Client: The target is a bacterial cupin type-2 domain-containing protein.

Target sequence: MGAHIIGLEDRPNLEEKIERVGGRGNSAAHKTTRFLGPEGQDFVNPLKPPYAYFIERPKGDVTPDHSHDANRLEFVVEGQIEWREQGHEPVIYGRGTLTYVKAGTVYGYTVLEDARILIVFEESPGMNYR

Starting minibinder sequence: SDDEEEFRRNFRILLKFLDAMEERLRRRLAEAESSGASSSEIARLREMIATIQMLKEMIRAYLENGKFDFDFAFFSFFSSSSSSSQ

Backbone model:
């Protein structure tokens, strides 16, 4: 299982744009989350449709390794992320990157620049910390 | 700019993904209706389809006008609440 960065075939850019960022912030601050959907739904792991939301994360935010039970699309509207996936080299990506992440992918990430990300799950996301 | 052209290209790719996702959900909805699935399952599928349609409309507005039309679509699905840490 793993994440796929969509649009790579349209430009030969991801491997050439991958950079290692030394040191990672240890901030776990998750400052803002919004949902596309009815008011009052669980914003981290919604149990009812729609399973889509914008998430806003400040620079330095660190998400520990975890996985979700559903496939999802992610589109970076603004910002920059260092994506950390088990069994793979870290990947840095930013504004305009479209990613397809398969269910069960164990990942974490560090926010390198204040980010706004559109997330669309195919089913209820579920969450499994590692 | 080159960054904006790339952003728009990937947004168009996202539209194609959303089209495919909607098509799949519409087939699932038709199957659920013909097989007598529960009203809650049918409602779930319809809400997922509506969300995808709203997202596509938002993306098309950006591609056509250079800005998101969050006023209508955003208020229909987003509700502001106090932010909280996870």
């Amino acid at each position: 299982m793993g994440a796929h960065i969509i649009g790579l075939e349209d430009r030969p850019n991801l491997e050439e744009k991958i950079e290692r960022v030394g040191g990672r912030g240890n901030s776990a601050a998750h400052k803002t989350t919004r949902f596309l959907g009815p008011e009052g739904q669980d914003f981290v792991n919604p149990l009812k449709p729609p399973y889509a939301y914008f998430i806003e994360r400040p620079k330095g935010d660190v998400t520990p390794d975890h996985s979700h039970d559903a496939n999802r699309l992610e589109f970076v509207v603004e910002g920059q992320i260092e994506w950390r996936e088990q069994g793979h080299e870290p990947v840095i990506y930013g504004r305009g990157t479209l990613t397809y992440v398969k269910a069960g992918t164990v990942y974490g990430y560090t926010v390198l620049e204040d980010a706004r990300i559109l997330i669309v799950f195919e089913e209820s996301p579920g969450m499994n910390y590692r | 700019s080159d960054d904006e052209e790339e952003f728009r290209r990937n947004f168009r790719i996202l539209l194609k993904f959303l089209d495919a996702m909607e098509e799949r959900l519409r087939r699932r909805l038709a199957e659920a209706e013909s097989s007598g699935a529960s009203s809650s399952e049918i409602a779930r599928l319809r809400e997922m389809i509506a969300t995808i349609q709203m997202l596509k409309e938002m993306i098309r507005a950006y591609l056509e006008n250079g800005k998101f039309d969050f006023d209508f679509a955003f208020f229909s699905f987003f509700s502001s609440s106090s932010s909280s840490s996870q």

Consultant: All structures and outcomes here are computed, not measured, with each effect judged by comparing scores of predicted interfaces.

Client: What does F11→L do in the binder's first helix?

Consultant: Predicted binding is stronger. Leucine rests against target F75 just as phenylalanine does, while the binder shifts and its F70 reaches target R116. The smaller side chain may let the helix settle better. This substitution is kept.

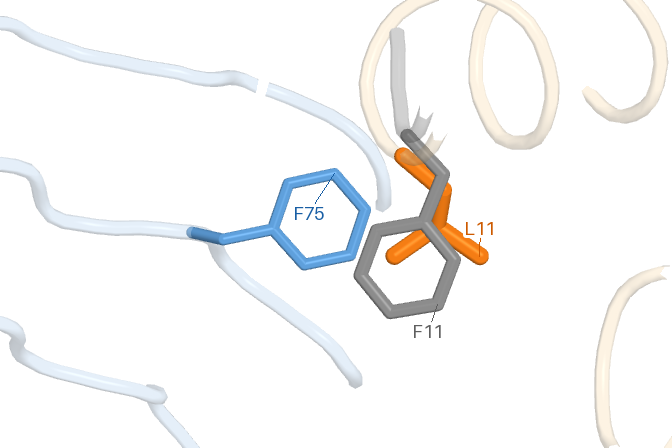
F11→L beside target F75, with the old side chain gray, the new one orange and target residues blue. These views use one predicted model apiece and draw its polar contacts as dashes; a bond that most other predictions lack is treated as absent in the text.

Client: And F74→L, in the third helix?

Consultant: It scores about level with the best design so far. The phenylalanine only grazes target R34 and leucine finds no lasting partner, so little seems to be at stake. F74 stays.

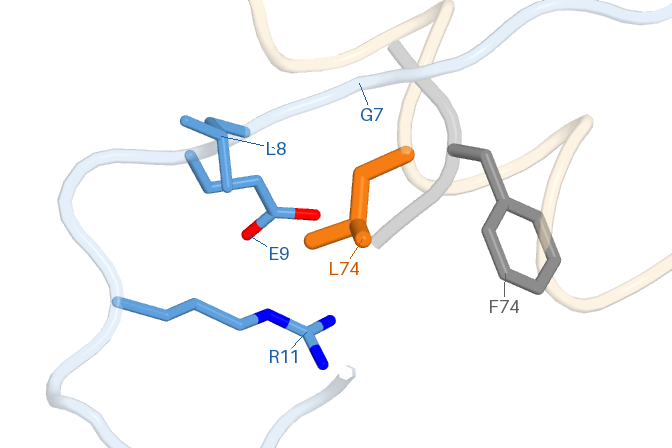
F74→L with target G7, L8, E9 and R11, the old binder overlaid on the new pose.

Client: What about E4→G, early in the first helix?

Consultant: This mutant is inferior by the score. Glycine gives up the salt bridge to target R95 and may also loosen the helix, so E4 is retained.

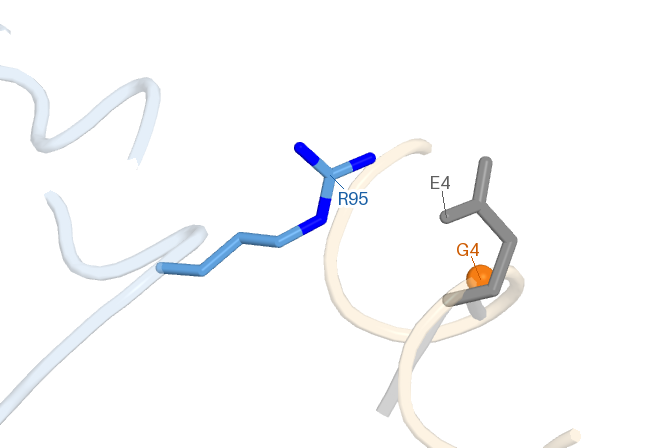
E4→G beside target R95.

Client: How does I13→N + R28→E + F70→Y fare?

Consultant: Predicted binding is far weaker, and the mutant cannot be placed reliably. Beforehand, binder I13 touches target I6, E9 and L98, binder F70 meets target F54 and R116, and binder R28 has no regular partner. Added polarity at packing sites could hurt, as could the charge reversal, but their effects cannot be separated.

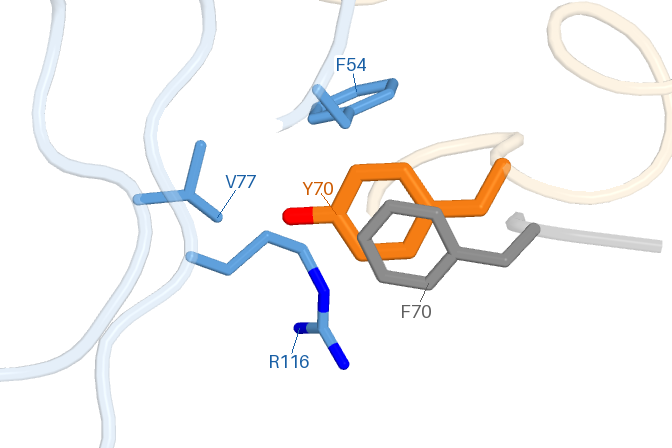
F70→Y with target F54, V77 and R116.

Client: What happens with F7→A in the first helix?

Consultant: It weakens predicted binding. The ring lies against target F75, R95 and G96, whereas alanine only brushes F75 and G96. A methyl group is probably too small to cover this patch.

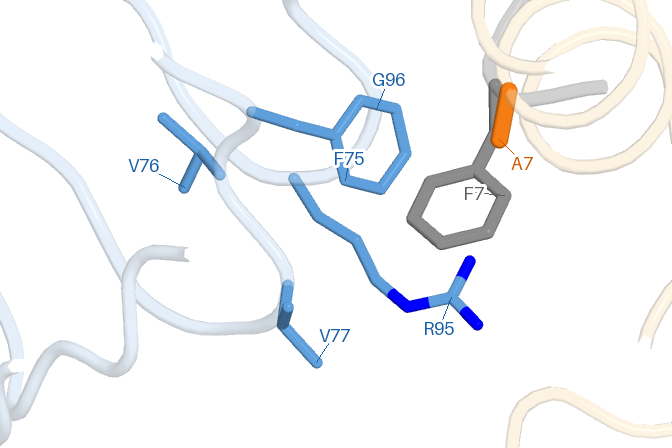
F7→A with target F75, V77, R95 and G96.

Client: And R28→Y, farther along that helix?

Consultant: The mutant is far inferior by the score, with no dependable binding arrangement. Binder R28 has no persistent target contact in the best design so far, so the contacts do not explain the loss.

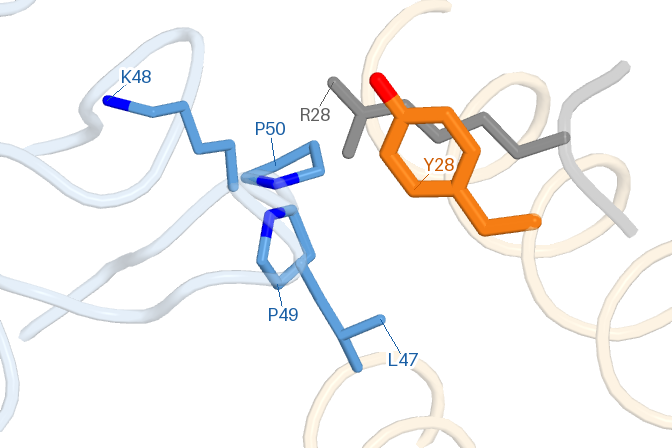
R28→Y with target L47, K48, P49 and P50.

Client: What does F74→S give?

Consultant: Predicted binding is essentially unchanged. Serine drops the faint contact with target R34. Since leucine and serine are both tolerated, this position appears to contribute little. The substitution is not carried forward.

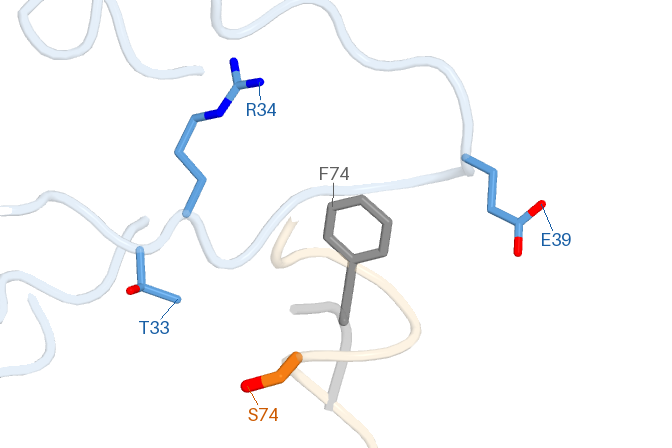
F74→S with target T33, R34 and E39.

Client: How about E6→F in the first helix?

Consultant: This one is superior by the score. Glutamate makes no stable contact, but phenylalanine nestles against target G7, R11, G96 and T97. Its broad ring seems to add enough buried surface to outweigh binder F70 leaving target F54 and R116. The best design so far now carries F11→L + E6→F.

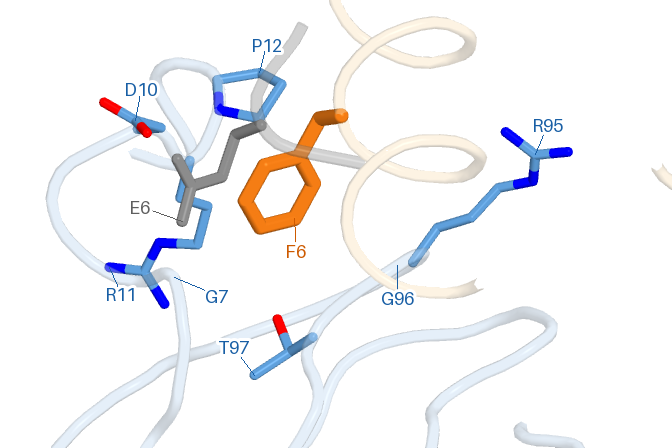
E6→F with target G7, R11, G96 and T97.

Client: What comes of R24→V, also in the first helix?

Consultant: Predicted binding is weaker. Arginine forms a salt bridge with target E122, and the short, uncharged valine offers nothing in its place, which probably accounts for the decline.

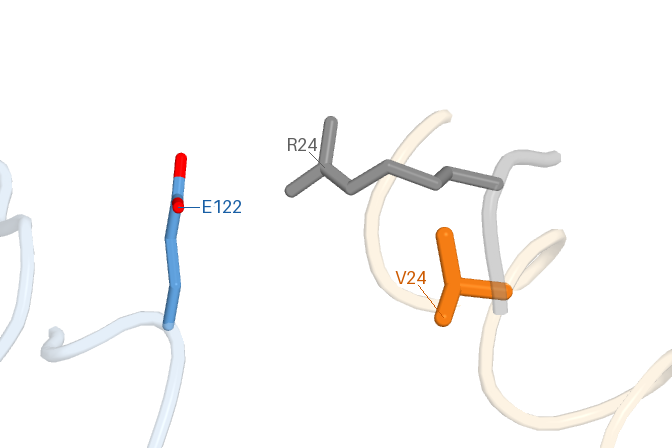
R24→V beside target E122.

Client: And the combination D3→F + F7→Y + A50→L?

Consultant: By the score, it is inferior. Binder position 3 trades a glancing contact with target R95 for packing on target P12. Binder Y7 keeps the ring's contacts with target F75, V77, R95 and G96 and adds a hydrogen bond to the V77 backbone, while position 50 stays unengaged. However, the binder shifts, and its E4 and Y62 lose their polar links to target R95. That may outweigh the gains, though no single substitution can be blamed.

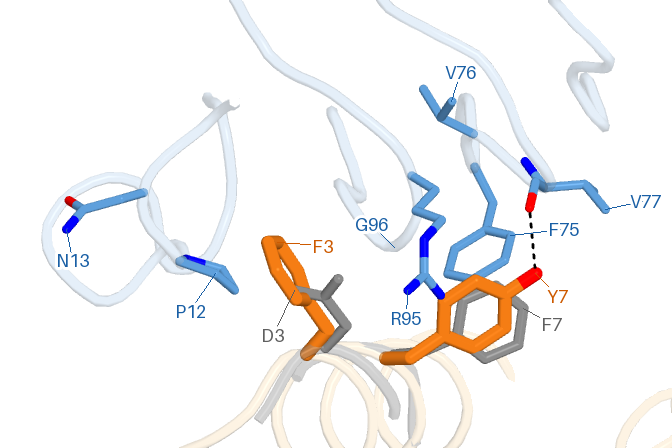
F7→Y + D3→F with target P12, F75, V77, R95 and G96.

Client: What does F6→L do?

Consultant: It makes predicted binding weaker. Leucine holds none of the ring's contacts with target G7, R11, G96 and T97. Hydrophobicity alone seems insufficient here, and the reach and flat face of phenylalanine probably matter.

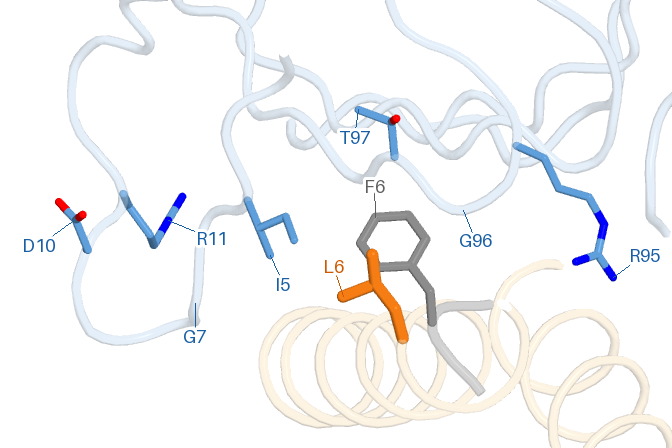
F6→L with target G7, R11, G96 and T97.

Client: How does E47→P + I52→V + L55→R fare in the second helix?

Consultant: It is far inferior by the score. Proline removes an unfavorable approach to target E39 but also the packing on target P38. Position 52 remains marginal, skimming target P50 instead of V120. Arginine at 55 meets target A52 and L118, where leucine meets L118 and V120. A charge among nonpolar groups and a proline in a helix are both plausible causes.

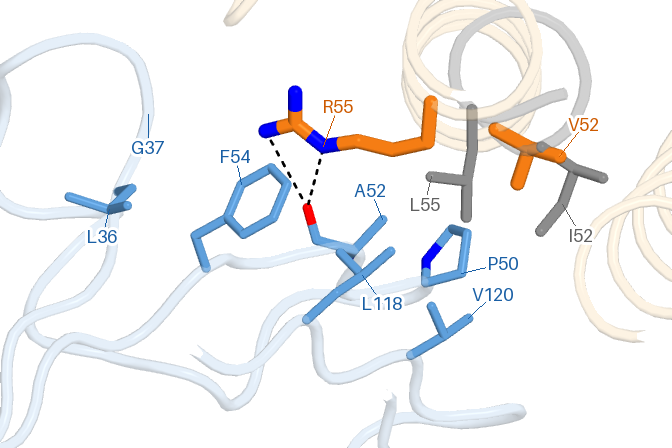
L55→R + I52→V with target P50, A52, L118 and V120.

Client: What about R24→I?

Consultant: Weaker binding is predicted. The salt bridge to target E122 disappears, as does binder M21's contact with that residue. Like valine, isoleucine suggests that this site prefers a long, positively charged side chain.

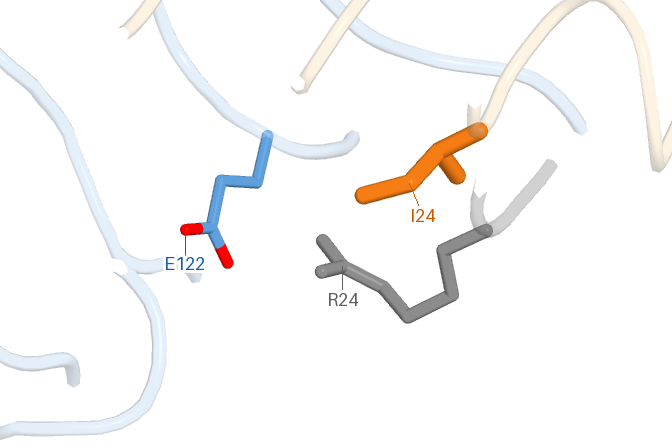
R24→I beside target E122.

Client: And L14→M + L55→V + M58→L, across the first two helices?

Consultant: Predicted binding is stronger. Methionine at 14 keeps target F75 and L98 and extends to L73 and L118. Valine at 55 retains target V120 but releases L118, and leucine at 58 adds target L36 to the existing F54 contact. The set seems to fit the nonpolar strands more closely, though the credit cannot be divided. All three join the best design so far.

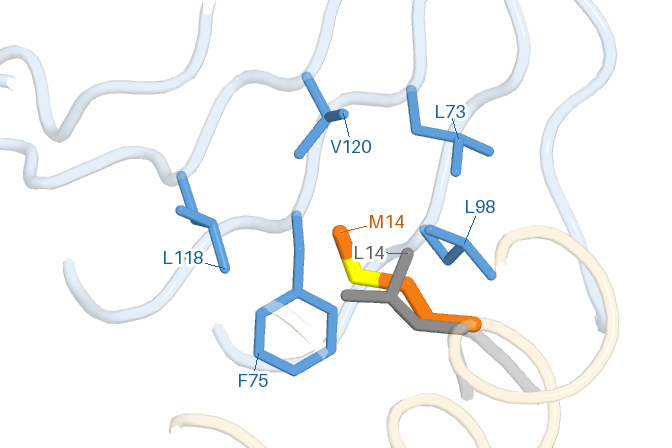
L14→M with target L73, F75, L98, L118 and V120.

Client: What happens with F7→W + I13→L + L58→K?

Consultant: Predicted binding becomes much weaker. Tryptophan loses target V77, leucine at 13 keeps target L98 but loses I6, and lysine abandons target L36 and F54. Binder F6 also slips off target D10 and R11, and binder R9 loses its salt bridge to that aspartate. An oversized ring or a charge at a nonpolar site could be responsible, but neither is tested alone.

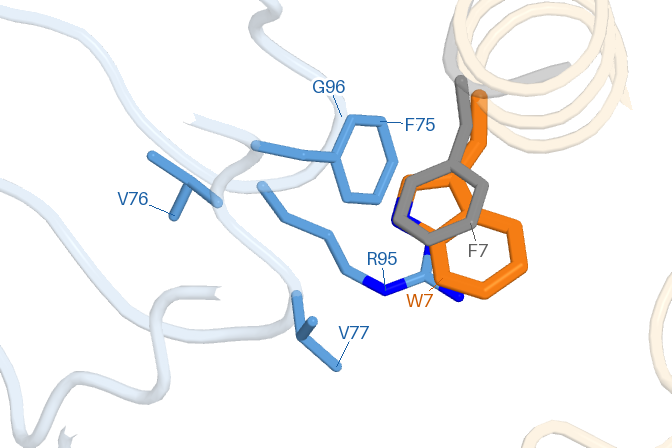
F7→W with target F75, V77, R95 and G96.

Client: How does N10→I do in the first helix?

Consultant: The mutant is inferior by the score. Isoleucine touches target F75 as well as L98, but cannot reproduce asparagine's hydrogen bond to the backbone of target G96. Binder I13 also loses target I6 and L98. The hydrogen bond may help hold the helix in register.

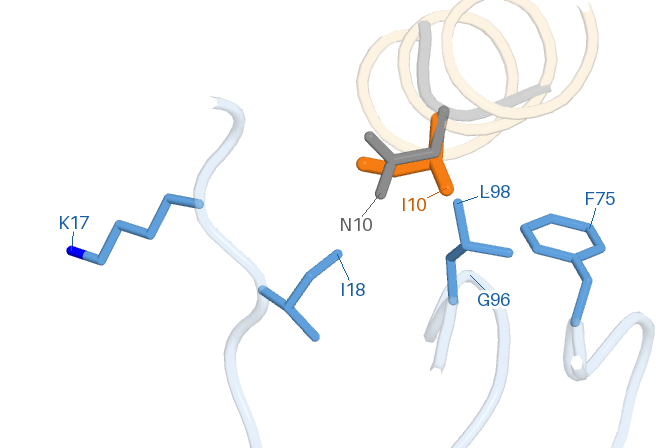
N10→I with target F75, G96 and L98, the old binder overlaid on the new pose.

Client: And F17→N, two turns along?

Consultant: The score is about the same. Phenylalanine contacts target I6, L73, L98 and Y100, and asparagine keeps only L73. Binder E47 moves away from the like charge of target E39, which might compensate, but the contacts do not fully explain the tie. F17 stays.

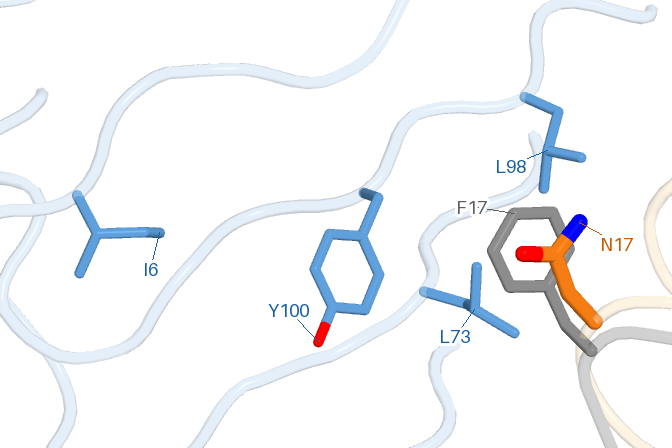
F17→N with target I6, L73, L98 and Y100.

Client: What does V55→D do in the second helix?

Consultant: Far weaker binding is predicted, and no trustworthy placement emerges. Valine sits against target V120, where burying an aspartate would probably cost its hydration without supplying a partner. This agrees with the earlier mutant containing L55→R, and here the substitution stands alone.

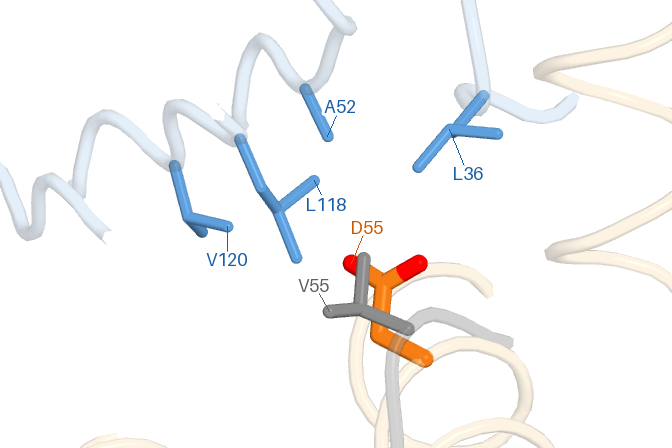
V55→D with target L36, A52, L118 and V120, the mutant overlaid on the earlier design's pose.

Client: What about L18→I in the first helix?

Consultant: Predicted binding holds roughly steady. Leucine presses against target L73 and V120, while the differently branched isoleucine only skims them. The looser fit appears tolerable, but L18 is retained.

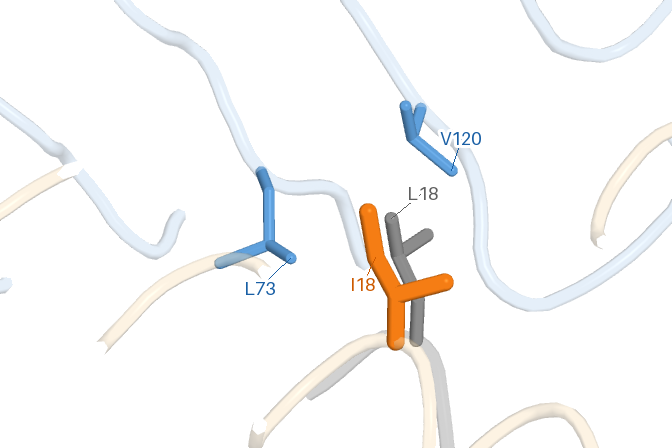
L18→I with target L73 and V120.

Client: Which design is best overall?

Consultant: The one carrying E6→F + F11→L + L14→M + L55→V + M58→L. Its predicted binding is far stronger than that of the starting design, and its interface is modelled with confidence.

Final sequence: SDDEEFFRRNLRIMLKFLDAMEERLRRRLAEAESSGASSSEIARLREMIATIQMVKELIRAYLENGKFDFDFAFFSFFSSSSSSSQ

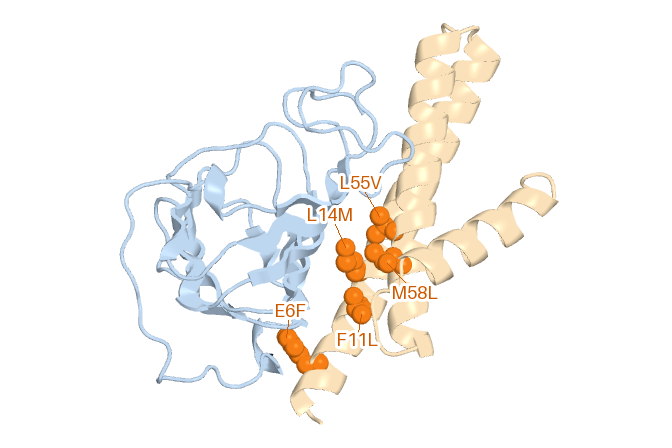
The final complex, with the target pale blue, the binder pale orange and side chains that differ from the start as orange spheres.

Client: So what does this target want from a binder?

Consultant: The predictions favor a nonpolar face over the target's strands, especially its F54, L73, F75, L98, L118 and V120. The binder supplies this through aliphatic side chains, notably L11 and the jointly introduced M14, V55 and L58. Phenylalanine is favored at binder positions 6 and 7, covering the region around target G96.

They also favor specific polar partners around that core: binder E4 for target R95, binder R24 for target E122, and binder N10 for the backbone of target G96. Binder R28 is worth keeping too. It pairs with target E123 in the final design, although its earlier sensitivity is unexplained. Binder positions 17, 18 and 74 tolerate the substitutions tried.

The predictions argue against smaller side chains at 6 or 7, against removing those polar partners, and strongly against aspartate at 55. Arginine at 55, lysine at 58 and proline in the second helix also look risky, though that evidence comes only from combined substitutions.